Side-chain swaps in a minibinder against a bacterial CAAX prenyl protease 2 domain protein

The target was a bacterial CAAX prenyl protease 2/Lysostaphin resistance protein A-like domain-containing protein.

Target sequence: MSNQGEPAPSLRVALAGVGAAASVWPWVFRGKRGNFWLRMTLASGALALFAVRTRPQLRRETITVKDVEAGIVSAGGLYAIFQVGDRMARRIMPAGAEEIEQIYRFRTLASRPVIAALLVGVIAPSEELFWRGLVQESCARRFGRTAGAIAAAAAYGLVHLGSGNLTLTGAASVAGGYWGGQYALHPRLGPLLVSHILWDIWIFLVQPTPGGQRLA

Starting minibinder, our first reference: SKEEKEKKDWLKVLSFAYFFFEFYFSLMAKKIEKVLGPGTKESKEELKRLYEVYYPIKSLFIYLIKKVQ

Backbone model:
């Protein structure tokens, strides 16, 4: 609705961005130089810059009070989903608990305030700008809102295979489908930015799932 | 026609999502066998649990793909 007068971003350019993400994601998660937070911030920031250059309208996105309210509700919903998902992952796959612990071990690589600042200021917003603002929007304009959301969520999950962590890939697929579905129903980034930021902070730093609490 | 274009678009998207689903679950099955040993009682039990999740989702994909054809 709000973006119908804007020229559609090129699906080919968006897919080139997906390819770039797929190429760097192994380095981000499994690279040997620097620490994870530097690599994730650089990669996320680069993808966000790519998204804004491809789709300049993204610079004009705003966050209203209603967006904050919707974002809080959205984050709570996803947190509840992941409470169930953590328990299932630990029961279904013998390495699930270890893979969840590997994800939460990233908390030891920088101070909690630094991690929070990077997640809030760069990483979460960059992911929404790129994955929903560019990739899903491009898919939606080509395939329709529902089909575009499915395509973008699958691409998001596929890229996360590069992490080498199947539990993370499943989690990313669920989150991508959740936020992608939210974007498909109401194509505003404001609620998604709030939701993603709050969810990252809450599930990662404040109230980890049971699998992550052993390391807290 | 518009209807035919929409069917082709849906088929492309669902096929892509289905490919990711199949690939992801094949990697999960391989991981179970690697961690617990191929053919062991433990790996067979865990694969059974995995397939209990896998088959309903596979059935949904097949149903949706047939509906758009």
């Amino acid at each position: 609705m709000s973006n119908q007068g804007e020229p559609a971003p090129s699906l080919r350019v968006a897919l080139a961005g997906v390819g770039a993400a797929a190429s760097v994601w192994p380095w981000v998660f499994r690279g040997k130089r620097g620490n994870f937070w530097l690599r994730m911030t650089l990669a996320s920031g680069a993808l966000a810059l790519f998204a804004v250059r491809t789709r300049p309208q993204l610079r004009r996105e705003t966050i209203t009070v209603k967006d904050v309210e919707a974002g809080i509700v959205s984050a709570g919903g996803l947190y509840a989903i992941f409470q169930v998902g953590d328990r299932m992952a630990r029961r279904i796959m013998p390495a699930g608990a270890e893979e969840i612990e590997q994800i939460y071990r990233f908390r030891t690589l920088a101070s909690r305030p630094v991690i929070a600042a990077l997640l809030v200021g760069v990483i979460a917003p960059s992911e929404e700008l790129f994955w929903r603002g560019l990739v899903q929007e491009s898919c939606a304009r080509r395939f329709g809102r529902t089909a575009g959301a499915i395509a973008a969520a699958a691409a998001y999950g596929l890229v996360h295979l590069g992490s080498g962590n199947l539990t993370l890939t499943g989690a990313a697929s669920v989150a991508g489908g959740y936020w992608g579905g939210q974007y498909a129903l109401h194509p505003r980034l404001g609620p998604l930015l709030v939701s993603h930021i709050l969810w990252d902070i809450w599930i990662f730093l404040v109230q980890p799932t049971p699998g992550g609490q052993r390391l807290a | 026609s518009k209807e035919e274009k929409e069917k082709k678009d849906w088929l492309k998207v669902l096929s892509f999502a289905y490919f990711f689903f199949e690939f992801y679950f094949s990697l999960m099955a391989k991981k179970i066998e690697k961690v617990l040993g191929p053919g062991t009682k433990e790996s067979k039990e865990e694969l059974k649990r995995l397939y209990e999740v896998y088959y309903p989702i596979k059935s949904l994909f097949i149903y949706l793909i047939k509906k758009v054809q």

All the structures and binding outcomes here were computed, and none was measured.

1. We began with Y24R. On the binder's first helix, Y24 lay against target residues L166, T169 and G170 and hydrogen-bonded to the L166 backbone. With Y24R, the binder was predicted to bind far less tightly, and it could not be placed reliably. A flexible, charged chain was probably a poor substitute for a ring on this uncharged patch.

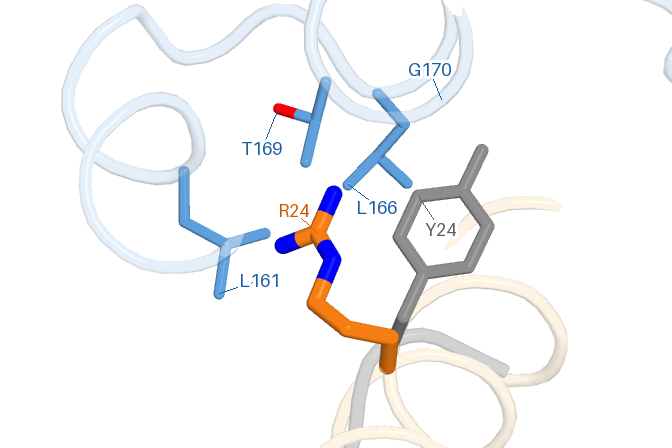
Y24R overlaid on the reference pose, with the old side chain gray, the new one orange, and target L161, L166, T169 and G170 blue. Throughout, dashed lines are the polar contacts of just the one model drawn; the text follows the consensus of the predictions, so the two can differ.

2. The next swap was W10V, early in the same helix, where tryptophan covered target T146, A147 and I150. The predicted outcome was essentially no change, so the reference stayed. Valine reached only A147, and a few contacts shifted elsewhere. The large ring apparently contributed little.

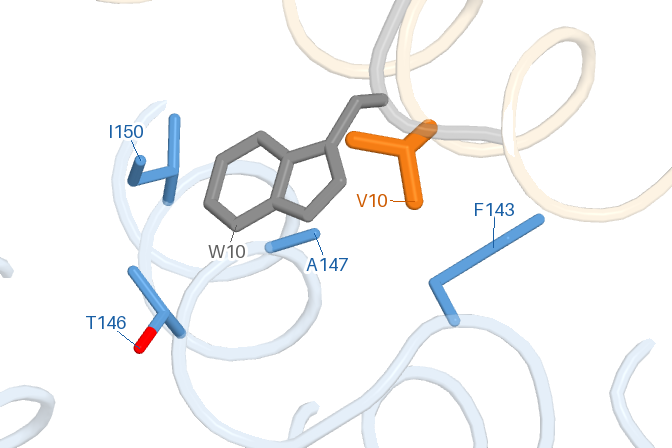
W10V beside target F143, T146, A147 and I150.

3. F16A replaced a first-helix ring that rested on target A151, A154, A155 and L158. The takeaway was that predicted binding deteriorated sharply. No dependable pose emerged. The target's small alanines likely left room that a ring could fill and a methyl group could not.

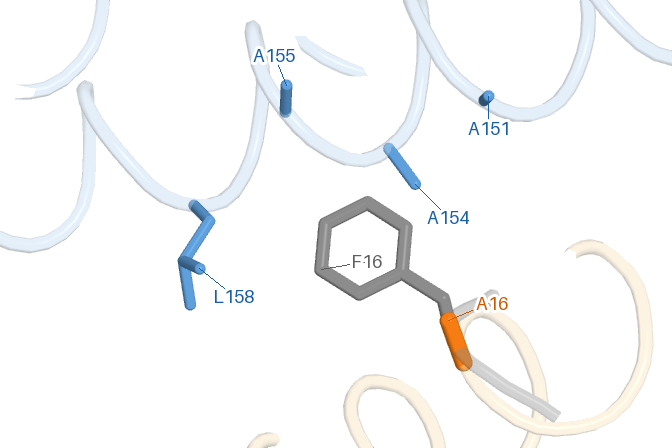
F16A overlaid on the reference pose, with target A151, A154, A155 and L158.

4. Y24H put a smaller, more polar ring in place of the tyrosine that met target L166, T169 and G170. Predicted affinity went down steeply, and the binder's position became uncertain. Histidine may have been too short to preserve both the packing and the backbone hydrogen bond.

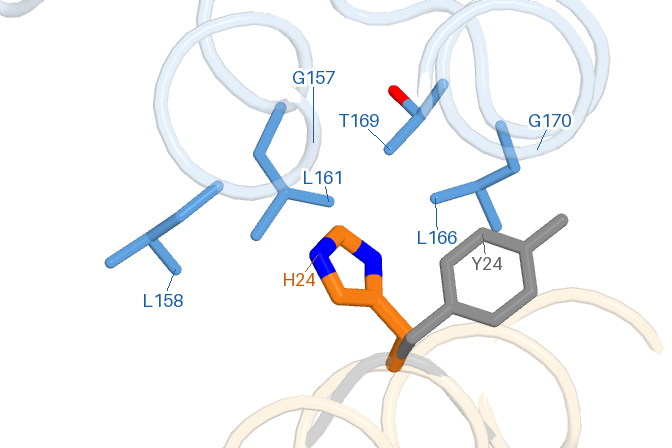
Y24H overlaid on the reference pose, with target G157, L158, L161, L166, T169 and G170.

5. Y24Q offered an amide where the tyrosine had bonded to the backbone of target L166. On this prediction, the swap would make binding much weaker. There was no trustworthy pose to inspect, but being able to form hydrogen bonds was evidently not enough.

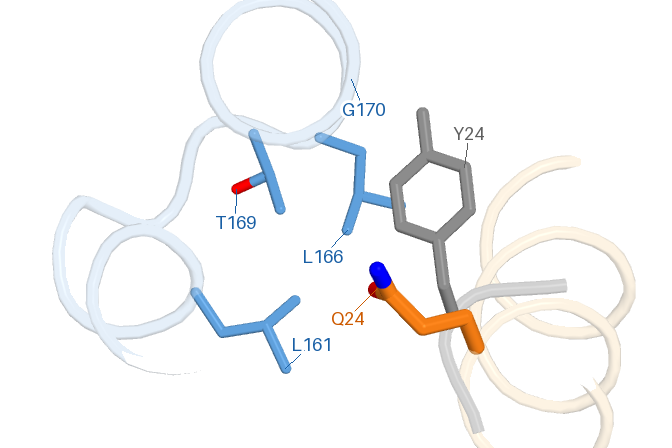
Y24Q overlaid on the reference pose, with target L161, L166, T169 and G170.

6. Y24F kept the ring that lay on target L166, T169 and G170 and removed its hydroxyl. The mutant's modelled grip loosened greatly, leaving no convincing arrangement of the complex. Since only the hydroxyl differed, the hydrogen bond to the L166 backbone was probably a key anchor.

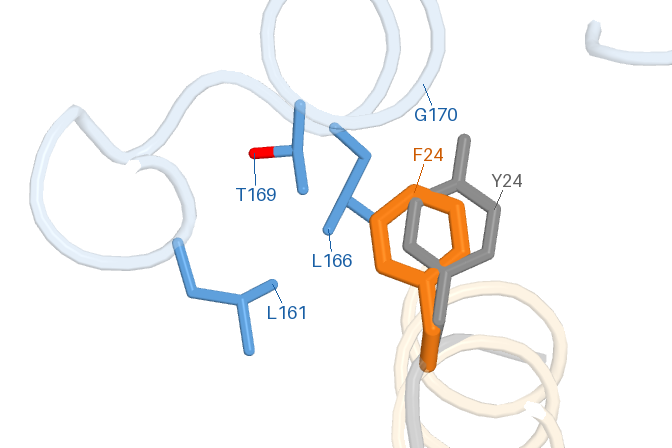
Y24F overlaid on the reference pose, with target L161, L166, T169 and G170.

7. F20Y added a hydroxyl to a ring midway along the first helix, which touched target G157, L158, L161, T169 and S173. With F20Y, the binder was predicted to bind more tightly, and this mutant became the reference. Y20 kept G157, L158 and L161, traded T169 for A154, and hydrogen-bonded to S173. Pairing with a serine beside a greasy patch may have helped, at least in this sequence.

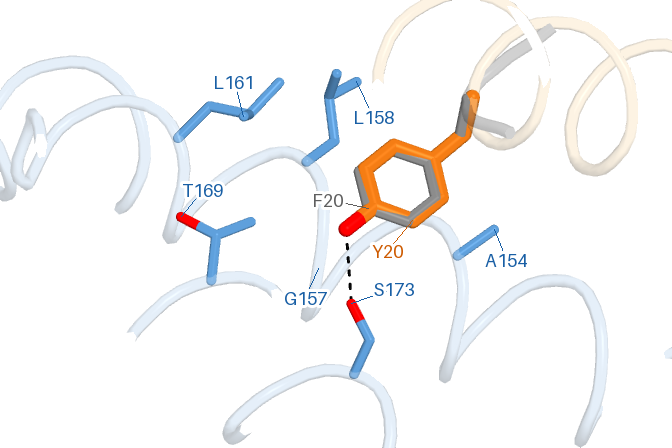
F20Y among target A154, G157, L158, L161, T169 and S173.

8. Y24S placed a hydroxyl on a short side chain, where tyrosine had spanned target L166, T169 and G170. The computed outcome was a large decline in binding. The binder adopted a different pose, with S24 against target I81. Serine presumably could neither reach the original backbone partner nor replace the ring's packing.

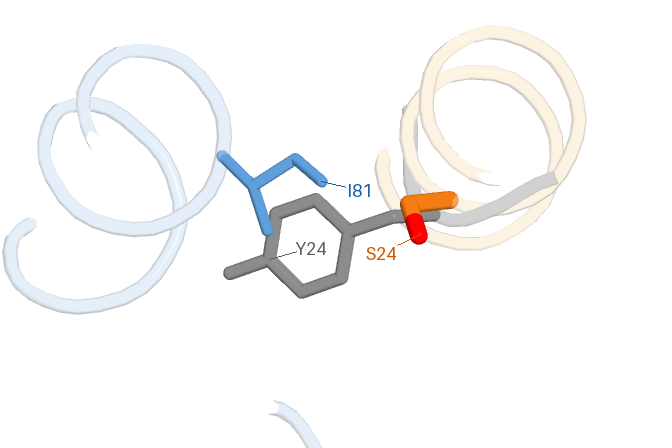
Y24S near target I81, with the reference binder overlaid on the new pose.

9. E46Q took us to the binder's second helix and neutralized a glutamate that touched target P94. Here predicted binding deteriorated, and the reference was unchanged. Q46 kept P94 and hydrogen-bonded to the backbones of target R91 and I92, while binder I32 gained target P94 and binder E52 formed a salt bridge with R91. Farther off, binder W10 and F16 lost target I150 and A155, respectively. Those losses may have outweighed the gains, but the contacts gave no clear explanation.

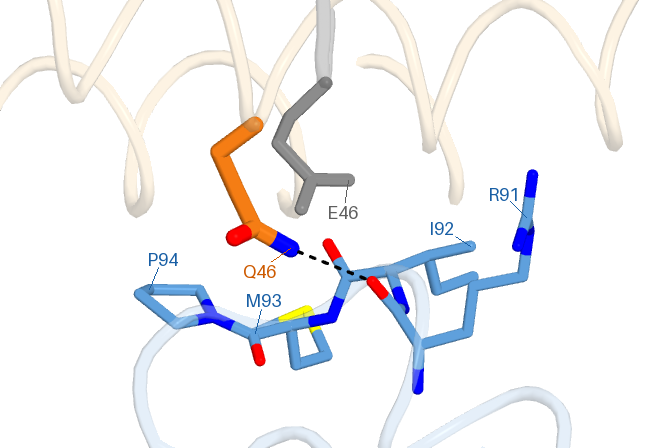
E46Q beside target R91, I92, M93 and P94.

10. W10L put leucine in place of the tryptophan lying over target T146, A147 and I150. Predicted affinity stayed about the same, and the swap was not kept. Like valine, leucine touched only A147, again suggesting that a smaller nonpolar side chain sufficed here.

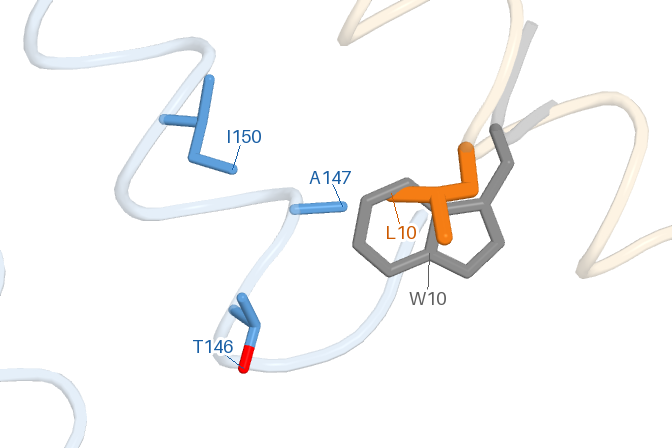
W10L beside target T146, A147 and I150.

11. K12I replaced a first-helix lysine that sat near target R142, another positive charge. On this prediction, the swap would make binding stronger, and the reference now carried K12I+F20Y. I12 settled against target F143, while binder F16 picked up target A151 and binder R49 picked up target I92. Relief of repulsion and added nonpolar packing were both plausible causes, and this swap could not separate them.

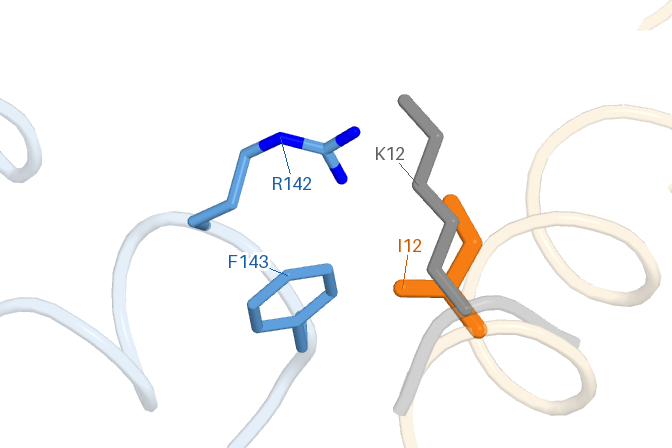
K12I beside target R142 and F143.

12. Y20F restored phenylalanine where tyrosine touched target A154, G157, L158 and L161 and bonded to S173. The modelled grip neither tightened nor loosened appreciably, so Y20 stayed. F20 gave up A154 and the hydrogen bond but regained T169. With I12 present, the hydroxyl seemed dispensable, although the contacts did not reveal why its earlier advantage had faded.

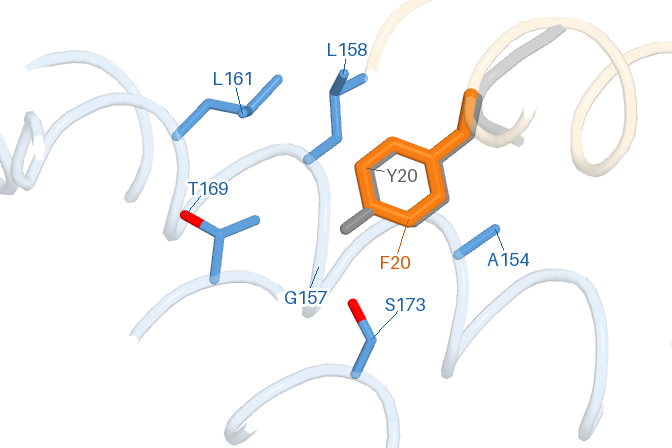
Y20F among target A154, G157, L158, L161, T169 and S173.

13. Y20D exchanged that same tyrosine, with its bond to target S173 and its ring against L158 and L161, for aspartate. With Y20D, the binder was expected to bind far less tightly. No reliable pose was found. Losing the ring and pressing a charge toward leucines were probably both costly.

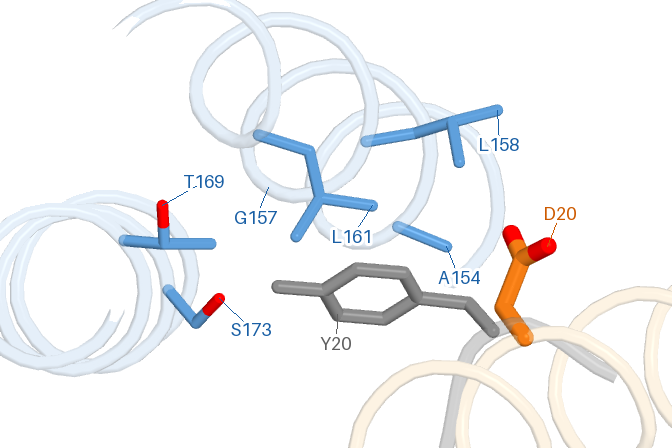
Y20D overlaid on the reference pose, with target A154, G157, L158, L161, T169 and S173.

14. The next swap, V13Y, enlarged a first-helix residue that contacted target F143, A147, I150 and A151. The predicted outcome was a steep decline, with no well-defined complex. Valine likely occupied a snug space against the target helix, where tyrosine would not fit.

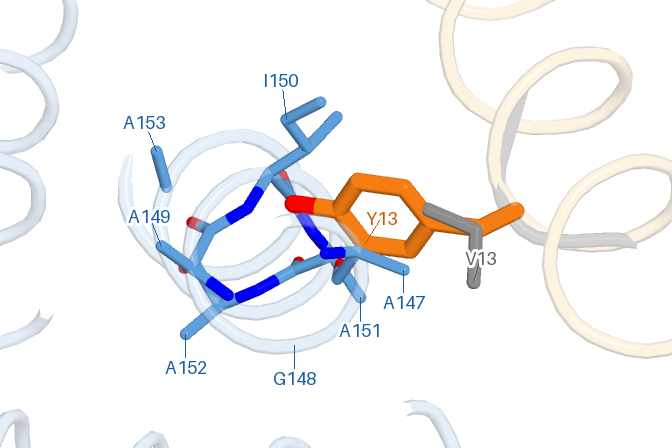
V13Y overlaid on the reference pose, with target residues A147 through A153.

15. Y24E introduced a negative charge where tyrosine met target L166, T169 and G170. The takeaway was that computed binding deteriorated badly, and the binder's placement was unresolved. Charged glutamate has neither a ring nor a side-chain hydrogen-bond donor, and this site appeared to need both.

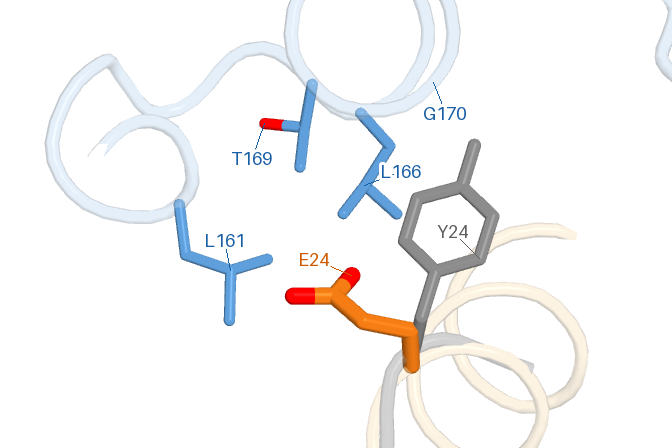
Y24E overlaid on the reference pose, with target L161, L166, T169 and G170.

16. K31S shortened a lysine late in the first helix, which formed a salt bridge with target E99 and leaned on L166. Predicted affinity went down sharply. S31 only grazed L166 and the salt bridge was gone, while binder I32 lost target M93 and binder R49 lost target I92. Lysine probably served twice over, pairing its charged tip and packing its hydrocarbon stem.

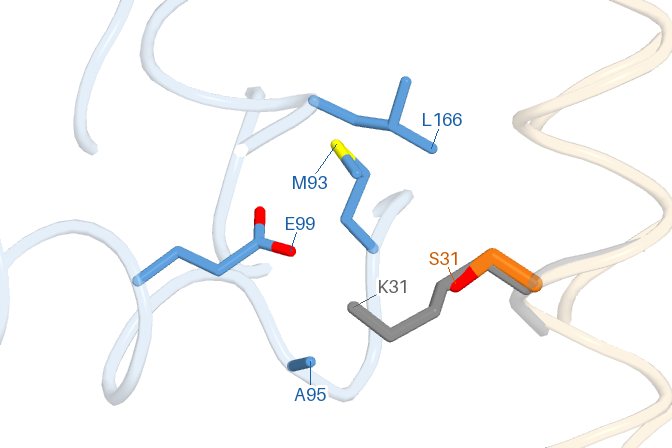
K31S beside target M93, A95, E99 and L166.

17. E46Q came up again, now on the K12I+F20Y reference, where the glutamate still touched target P94. On this prediction, it would make binding stronger, and the mutant became the reference. Q46 again bonded to the backbones of target R91 and I92, but rested on I92 instead of P94. Binder M28 gained I92, binder I32 moved from target M93 to P94, and binder R49 left I92 and came near the like-charged R91. This time binder W10 and F16 kept their contacts. Perhaps I12 steadied that end of the interface and let the new hydrogen bonds pay off.

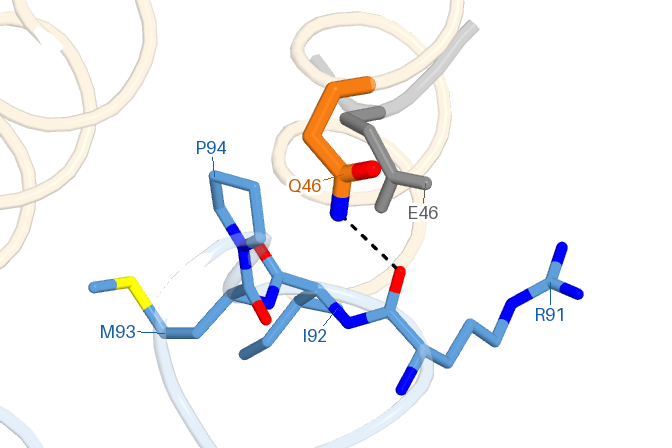
E46Q beside target R91, I92, M93 and P94.

The best design in this ranked series was K12I+F20Y+E46Q. It was predicted to bind far better than the start, and its interface was modelled with confidence.

Final sequence: SKEEKEKKDWLIVLSFAYFYFEFYFSLMAKKIEKVLGPGTKESKEQLKRLYEVYYPIKSLFIYLIKKVQ

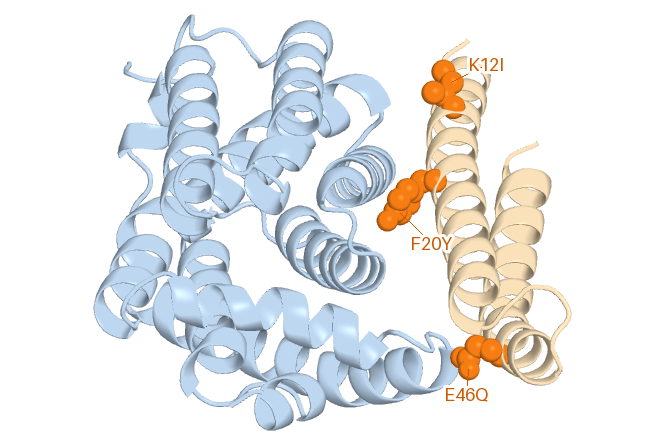
The whole final complex, with the target pale blue, the binder pale orange and the side chains of K12I+F20Y+E46Q as orange spheres.

So what did this target want? The predictions favored a largely nonpolar face on the binder's first helix, with a few well-placed polar groups. Position 24 needed tyrosine, apparently for both its ring and its bond to the target's L166 backbone. Position 16 favored a large ring over alanine, position 13 a compact valine over tyrosine, and position 20 an aromatic residue, with tyrosine matching or beating phenylalanine. Lysine at 31 suited target E99 and L166.

Around that core, the predictions favored isoleucine at binder position 12, against target F143, and accepted several nonpolar sizes at 10. Glutamine at 46 helped only once I12 was present, so a swap rejected in one sequence could be worth retesting in another. What the predictions argued against was replacing Y24, cutting back F16 or K31, crowding position 13, putting an acid at 20, or leaving a positive charge at 12 beside target R142.